Side-chain swaps in a nanobody designed against NinB

The starting design was a nanobody of 116 residues, modelled against recombination protein NinB from Betaproteobacteria. Its three binding loops, CDR1, CDR2 and CDR3, lay against a largely helical face of the target and reached onto a neighbouring loop and strand.

Target sequence: MTAVTQTLFREFVIRTPDTAKGLVAYLKQHVGPAVQRGRPLRVIVTEEETRRTNEQNRFFHGPVLDAIAEQAWWGGKQYPKEFWKEYFRRRYLLKDEYQTPDGEIVQTYWSTADLSSGRFSAFLNQVQAEAASEWGVEFQ

Starting nanobody: QVQLQESGGGLVQAGGSLRLSCVASGRSISDDIMVWFRQAPGKERKFVAAILSEIIDYAESVKGRFTISRDNAKNTVHLQMNSLKPEDTAVYYCHSEDPQLRRDYWGKGTQVTVSS

Predicted structure:
């Protein structure tokens, strides 16, 4: 009779080549047993910045925008999450502004997919703070 | 100074069509939230349609009959109103909101009257 044991989960951040020693030791210890019990290890190697921005982007497009779309009333109207995404991009994510030869001012805005982790964190704080302050949105 | 000027209102028979225009001066409205509201006598001002970039939304009572659009080259927003009904009778107001400065502007309104 096989009892269900705790799922192995271990995260390593490799800041220098020397810090990889722990990962190698862990794999040597756990790979064989994991294969024998039919629960092989999954190893994902990615840059830390990319992982963090992917998580932030999922958080923005899901829980944050959903909460705002479900709770905020503006001018007697609830808007869909796509509206709020474009509103907040125009509000906080100005990328470039330039003048065309005929004098028109054109503005462009960052995609959230292109933000660094630090800029994304600041953007998320601004969005949530404004949504709470202006429309009473509660997060979590 | 920023001004919004509506035009295109008037008297029309039920089932007819009108096209409203809102021309802005003093600033570009290409990045603004542009909204049409309407107000019947003695009633609250009510949402009709909004446009932000390519995102459009309508009040349920006008969906399928009204179309909002924007001509950034002319700094103008339009409301095409088809299949008009007497309950569409109201003063129609153009509204813009600047997301960057959080300032808003109102037009003076244009009367639409739909006879039965």
């Amino acid at each position: 009779m096989t009892a269900v044991t705790q799922t192995l989960f271990r995260e390593f951040v490799i800041r220098t080549p020397d810090t990889a020693k722990g990962l190698v030791a862990y794999l040597k210890q756990h790979v064989g047993p994991a294969v024998q019990r039919g629960r092989p290890l999954r190893v994902i190697v990615t840059e830390e910045e990319t992982r963090r921005t992917n998580e932030q982007n999922r958080f923005f497009h899901g829980p944050v925008l959903d909460a705002i779309a479900e709770q905020a009333w503006w001018g007697g109207k609830q808007y869909p999450k796509e509206f709020w995404k474009e509103y907040f991009r125009r509000r906080y994510l100005l990328k470039d502004e330039y003048q065309t030869p005929d004098g028109e001012i054109v503005q462009t805005y960052w995609s959230t997919a292109d933000l660094s982790s630090g800029r994304f964190s600041a953007f998320l704080n601004q969005v949530q703070a404004e949504a709470a302050s202006e429309w009473g949105v509660e997060f979590q | 100074q920023v001004q919004l000027q509506e035009s295109g209102g008037g008297l029309v028979q039920a089932g007819g069509s009108l096209r409203l225009s809102c021309v802005a001066s003093g600033r570009s409205i290409s990045d603004d939230i542009m909204v049409w509201f309407r107000q019947a006598p003695g009633k609250e001002r009510k949402f009709v349609a909004a446009i932000l970039s390519e995102i459009i939304d309508y009040a349920e009572s006008v969906k399928g009959r009204f179309t909002i659009s924007r001509d950034n080259a002319k700094n103008t927003v339009h409301l095409q109103m088809n299949s008009l009904k007497p309950e569409d009778t109201a003063v129609y107001y153009c509204h813009s909101e600047d997301p960057q400065l959080r300032r808003d502007y109102w037009g003076k309104g244009t009367q639409v009257t739909v006879s039965s």

All structures and binding effects described here are computed estimates, and none was measured. Residues are numbered sequentially along each chain, without an antibody numbering scheme.

At the centre, the nanobody's I33, L52, I55 and P99 covered a patch built around the target's F83 and Y87. Salt bridges ringed this patch, joining the nanobody's D31 to the target's R90, D57 to K77, and R102 to E130 and E134. Each candidate was made from the best design so far, called the parent, and compared with it.

The first candidate carried L52Q in CDR2, where the leucine had nestled among the target's F83, E86, Y87 and R90. Predicted binding was far weaker, and the model could not place the nanobody with confidence. A polar amide is probably a poor substitute for leucine against aromatic rings, where it would shed water and find few hydrogen-bond partners.

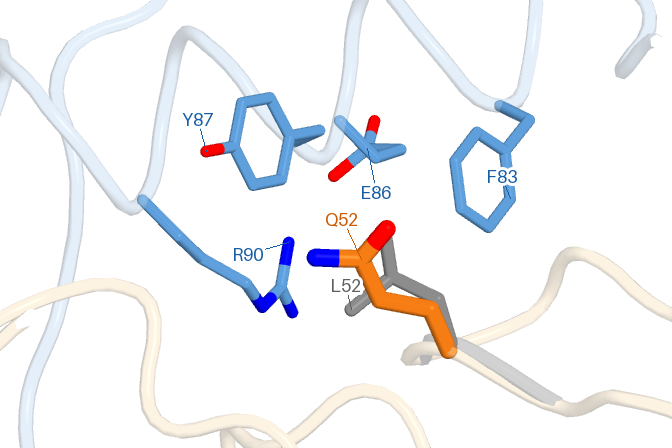
L52Q laid onto the parent's pose near the target's F83, E86, Y87 and R90, with the old side chain gray, the new one orange and target residues blue. Here and below, any dashes link polar atoms that lie close in one sampled model; the description keeps to bonds found in a majority of the models.

Next came D31Y in CDR1. Besides its salt bridge with the target's R90, the aspartate had touched and hydrogen-bonded to Y109. The predicted effect was positive, and this design became the parent. The tyrosine lay against the target's R90, V106, Q107 and Y109 and hydrogen-bonded to the backbone of Q107, while its own backbone bonded to R90. This broad, anchored contact apparently outweighed losing both the salt bridge and a bond from the nanobody's Q100 to the target's Y109. Exposed salt bridges are often worth little, because water competes for both charges.

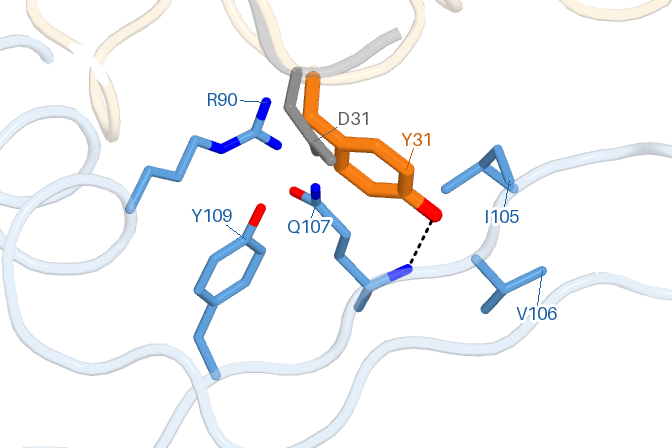
D31Y beside the target's R90, I105, V106, Q107 and Y109.

Y31S then replaced that ring, which spanned the target's R90 and the strand around Q107, with a small hydroxyl side chain. The result was a predicted loss. Serine made only a hydrogen bond to the target's Y109, and was presumably too short to cover the surface the tyrosine had covered.

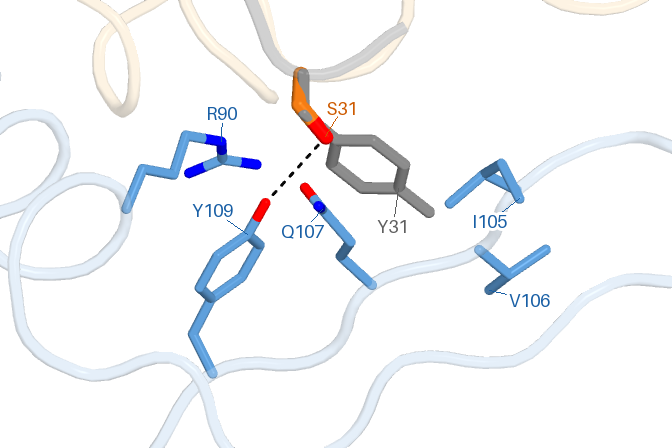
Y31S with the target's R90, V106, Q107 and Y109.

Another candidate combined I33Y in CDR1 with D57E in CDR2. The isoleucine had touched the target's W74, F83 and Y87, and the aspartate had paired with K77. Together the swaps were predicted to destabilize the complex greatly, and no reliable binding arrangement emerged. This candidate alone could not show which was responsible.

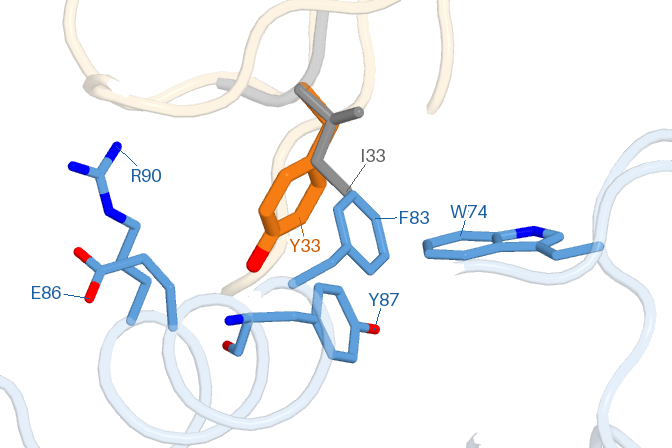
I33Y laid onto the parent's pose near the target's W74, F83, E86, Y87 and R90.

Y31L put a branched, nonpolar side chain where the tyrosine had met the target's R90, V106, Q107 and Y109. Predicted binding fell sharply. Leucine kept the backbone bond to R90, but its side chain touched only Q107. Hydrophobicity alone evidently could not replace a flat ring with a polar tip, although the contacts do not explain why leucine fared worse than serine.

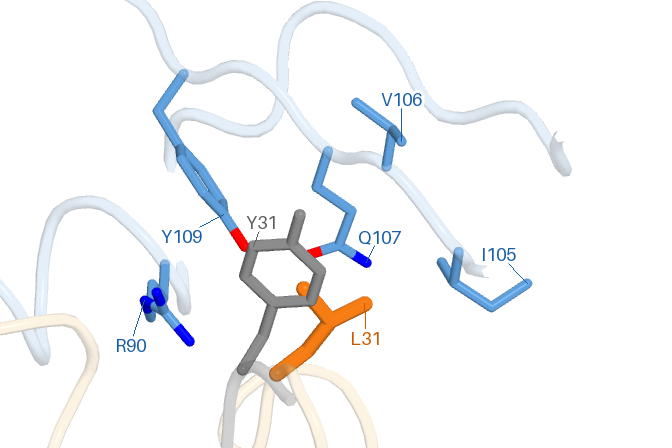
Y31L near the target's R90, V106, Q107 and Y109.

With Y31Q, the same tyrosine and its bond to the target's Q107 backbone gave way to a flexible amide. The predicted effect was negative. Glutamine hydrogen-bonded to the target's R90 and rested against Y109, but lost V106 and Q107. Polar bonds to R90 seemed a poor exchange for a grip on the strand.

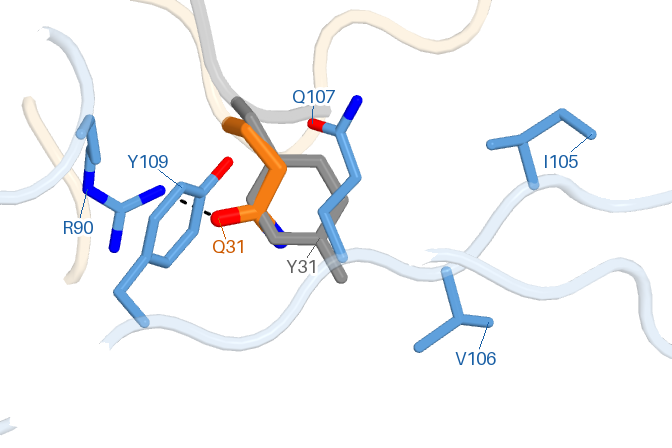
Y31Q among the target's R90, V106, Q107 and Y109.

I33Y was then tried alone, replacing the isoleucine beside the target's W74, F83 and Y87. It brought a large predicted loss, again without a trustworthy pose. This swap was therefore enough to account for the earlier double swap's result, leaving the effect of D57E unknown. The tyrosine may have been unable to fit its hydroxyl into this tight, nonpolar setting.

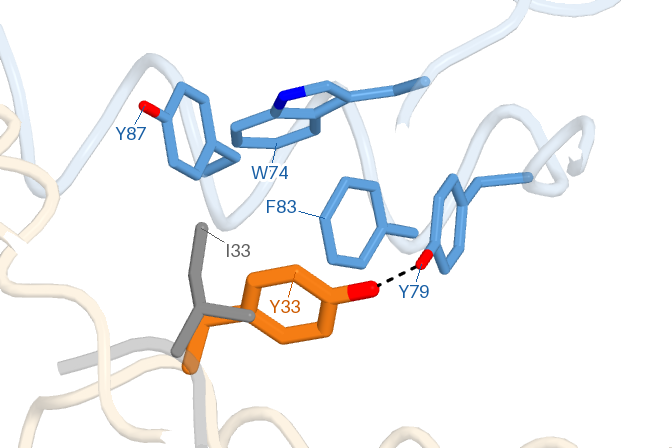
I33Y with the target's W74, Y79, F83 and Y87.

In CDR3, Q100R changed a glutamine that had hydrogen-bonded to the target's Q107 and, through the backbone, to R91. Predicted binding was stronger, and the swap was carried forward alongside D31Y. Arginine kept the backbone bond, lay against the target's L94 and formed a salt bridge with the target's E97. Its length and positive charge probably suited this distant acid, making up for the lost Q107 bond and for Y31 easing away from the target's R90.

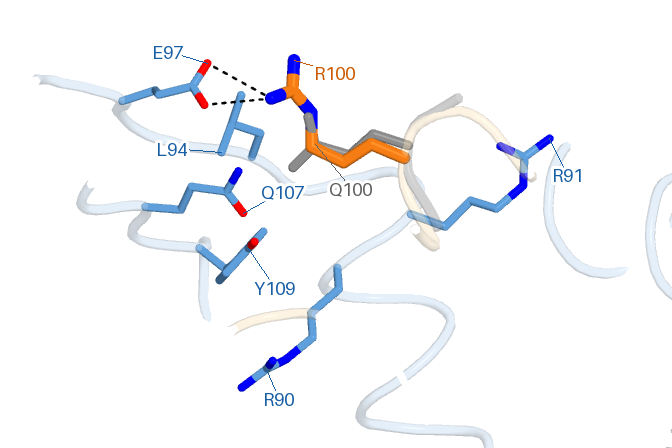
Q100R with the target's R90, R91, L94, E97 and Q107.

S30R placed an arginine in CDR1, where the serine had only grazed the target's R90. Predicted binding was essentially unchanged, so the parent stayed. The arginine did form a salt bridge with the target's E104. At this peripheral site, the attraction may merely have repaid the cost of holding a flexible, well-hydrated side chain still.

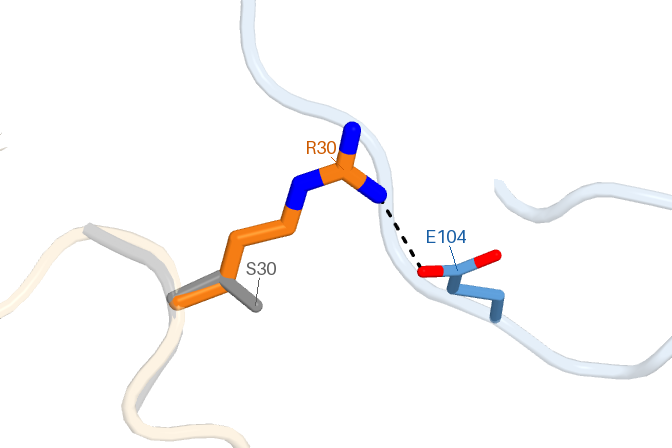
S30R and the target's E104.

Y31G removed the side chain that lay along the target's V106, Q107 and Y109. This was predicted to destabilize the complex. Glycine retained only the backbone bond to the target's R90. The nanobody's S28 and S30 picked up contacts with the target's I105, and S30 also with R90, but these apparently could not replace the ring.

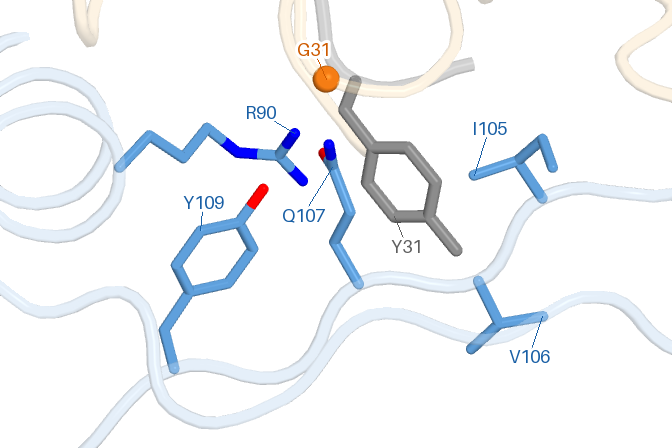
Y31G near the target's R90, I105, V106, Q107 and Y109.

L101Y altered a CDR3 leucine that had scarcely brushed the target's R91. The predicted effect was neutral, and the swap was not kept. Tyrosine made equally little contact, which suggests that a larger side chain adds nothing when it has no surface to meet.

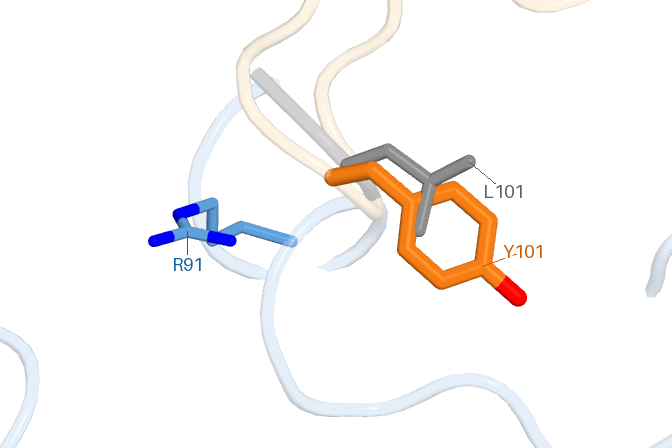
L101Y and the target's R91.

The following candidate paired I33V in CDR1 with E97H in CDR3. The isoleucine had touched the target's W74, F83 and Y87, while the nanobody's E97 had leaned on W74. The pair gave a predicted gain, and both swaps entered the parent. Valine kept F83 and Y87 but let go of W74, whereas histidine contacted W74 and Y87 and hydrogen-bonded to Y87, which lost a bond to the nanobody's R102. A small polar ring may suit these aromatics better than a charged carboxylate, with valine leaving it room. Neither swap was tried alone, so the credit cannot be divided.

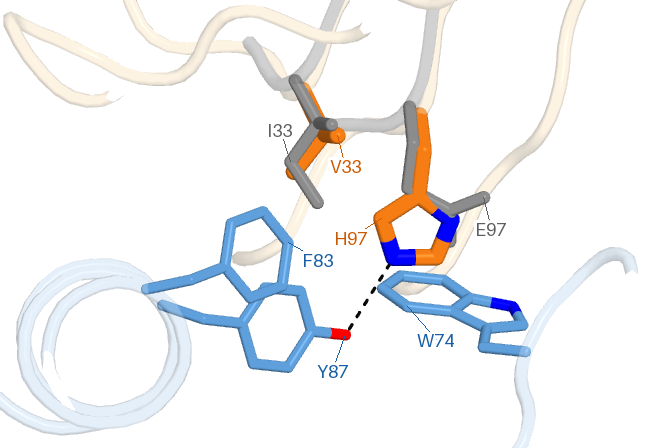
I33V and E97H beside the target's W74, F83 and Y87.

Y31N was combined with P99G. The tyrosine had spanned the target's R90 and the strand, and the CDR3 proline had sat against Y87, R90 and R91. Predicted binding was weaker. Asparagine hydrogen-bonded to the target's R90, Q107 and Y109, and glycine kept a backbone bond to R91, but both positions lost their close packing. Less buried surface and a looser CDR3 are plausible causes, though the two swaps' shares are unknown.

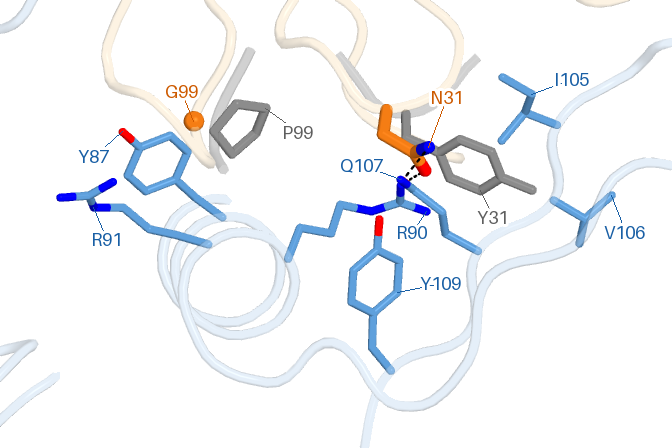
Y31N and P99G with the target's Y87, R90, R91, V106, Q107 and Y109.

V33F and I55F introduced two phenylalanines. The valine had touched the target's F83 and Y87, and the CDR2 isoleucine E82, F83 and E86. There was no clear predicted gain or loss, and the parent was retained. F33 met the target's W74, Y79 and F83, and F55 met Y79, P80 and F83, while the nanobody's F47 and A50 lost touch with Y79. Contacts seem to have been traded rather than added. Position 33 could thus hold a ring, at least alongside F55 and H97, so size alone may not explain the I33Y result.

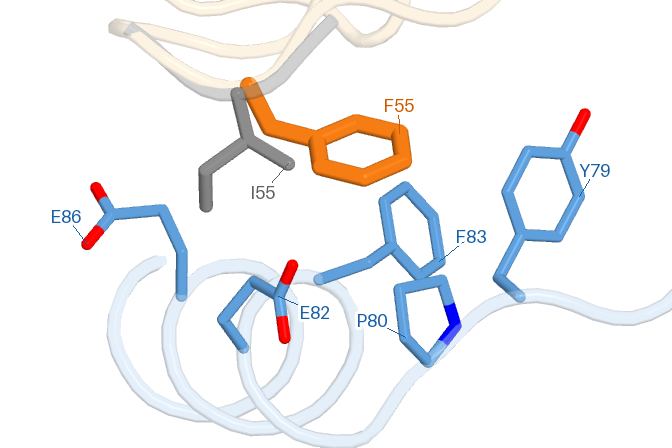
I55F among the target's Y79, P80, E82, F83 and E86.

R100K exchanged one positive side chain for another, where the arginine had touched the target's L94 and paired with its E97. Predicted binding stayed about level, and the parent kept its arginine. Lysine preserved the salt bridge and the backbone bond to the target's R91, although the L94 contact and the backbone bond between the nanobody's P99 and R91 disappeared. A positive charge within reach of the acid was probably what mattered most.

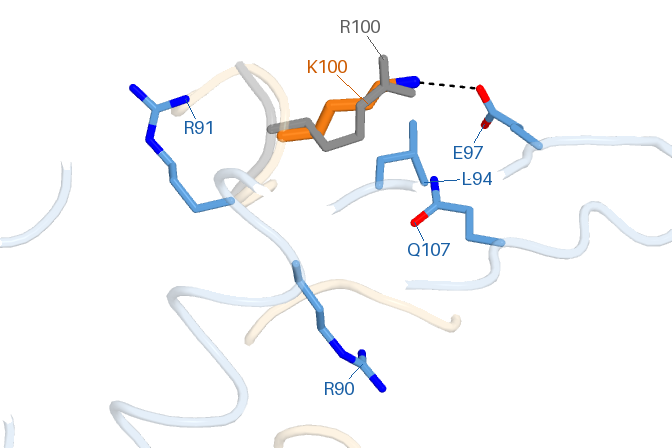
R100K with the target's R90, R91, L94, E97 and Q107.

Y31W came together with A50L. The tyrosine had covered the target's R90, V106, Q107 and Y109, and the CDR2 alanine had touched Y79. The predicted effect was strongly negative. Tryptophan still met R90, Q107 and Y109, but lost V106 and the bond to the Q107 backbone, while leucine reached both Y79 and F83. The missing bond or crowding near position 50 could be responsible, and the pair does not distinguish them.

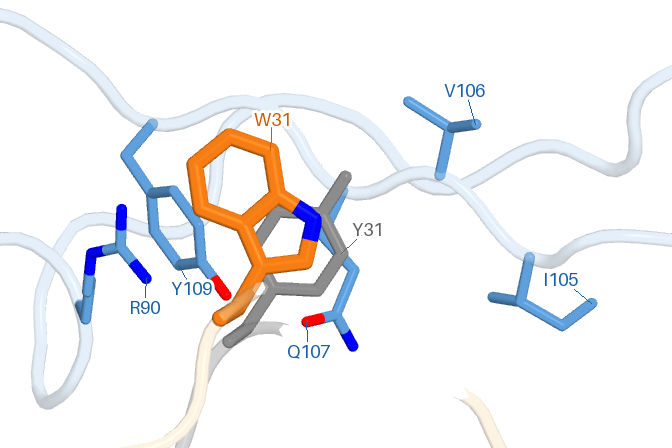
Y31W beside the target's R90, V106, Q107 and Y109.

The best design overall carried D31Y, I33V, E97H and Q100R. Its interface was modelled with confidence, and its predicted binding was far stronger than that of the starting design.

Final nanobody: QVQLQESGGGLVQAGGSLRLSCVASGRSISYDVMVWFRQAPGKERKFVAAILSEIIDYAESVKGRFTISRDNAKNTVHLQMNSLKPEDTAVYYCHSHDPRLRRDYWGKGTQVTVSS

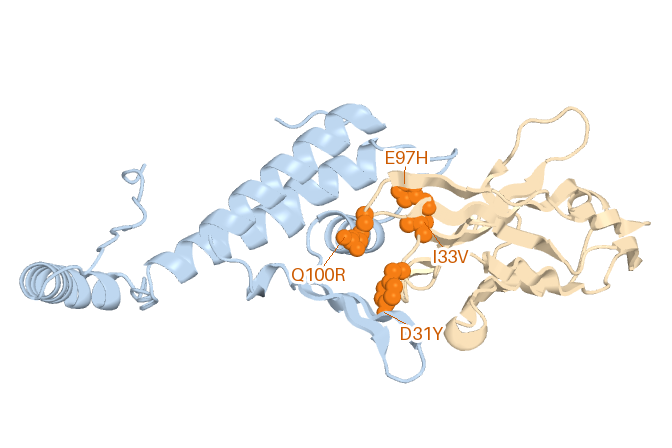
The whole final complex, with the target pale blue, the nanobody pale orange and the side chains that differ from the start as orange spheres.

Against this target, the predictions favor a snug, mostly nonpolar centre over its W74, F83 and Y87, with leucine at nanobody position 52 and, as a pair, valine at 33 and histidine at 97. At position 31 they favor tyrosine, whose ring covers the strand and which bonds to the target's Q107 backbone. At 100 they favor a long, positive side chain, arginine or lysine, facing the target's E97. The nanobody's I55, P99 and salt-bridging D57 and R102 completed the interface, though none was changed alone.

The predictions argue against glutamine at 52, tyrosine at 33, and small, aliphatic or amide side chains at 31, as well as tryptophan at 31 combined with leucine at 50. Extra charge at 30, extra bulk at 101 and paired phenylalanines at 33 and 55 brought no predicted benefit.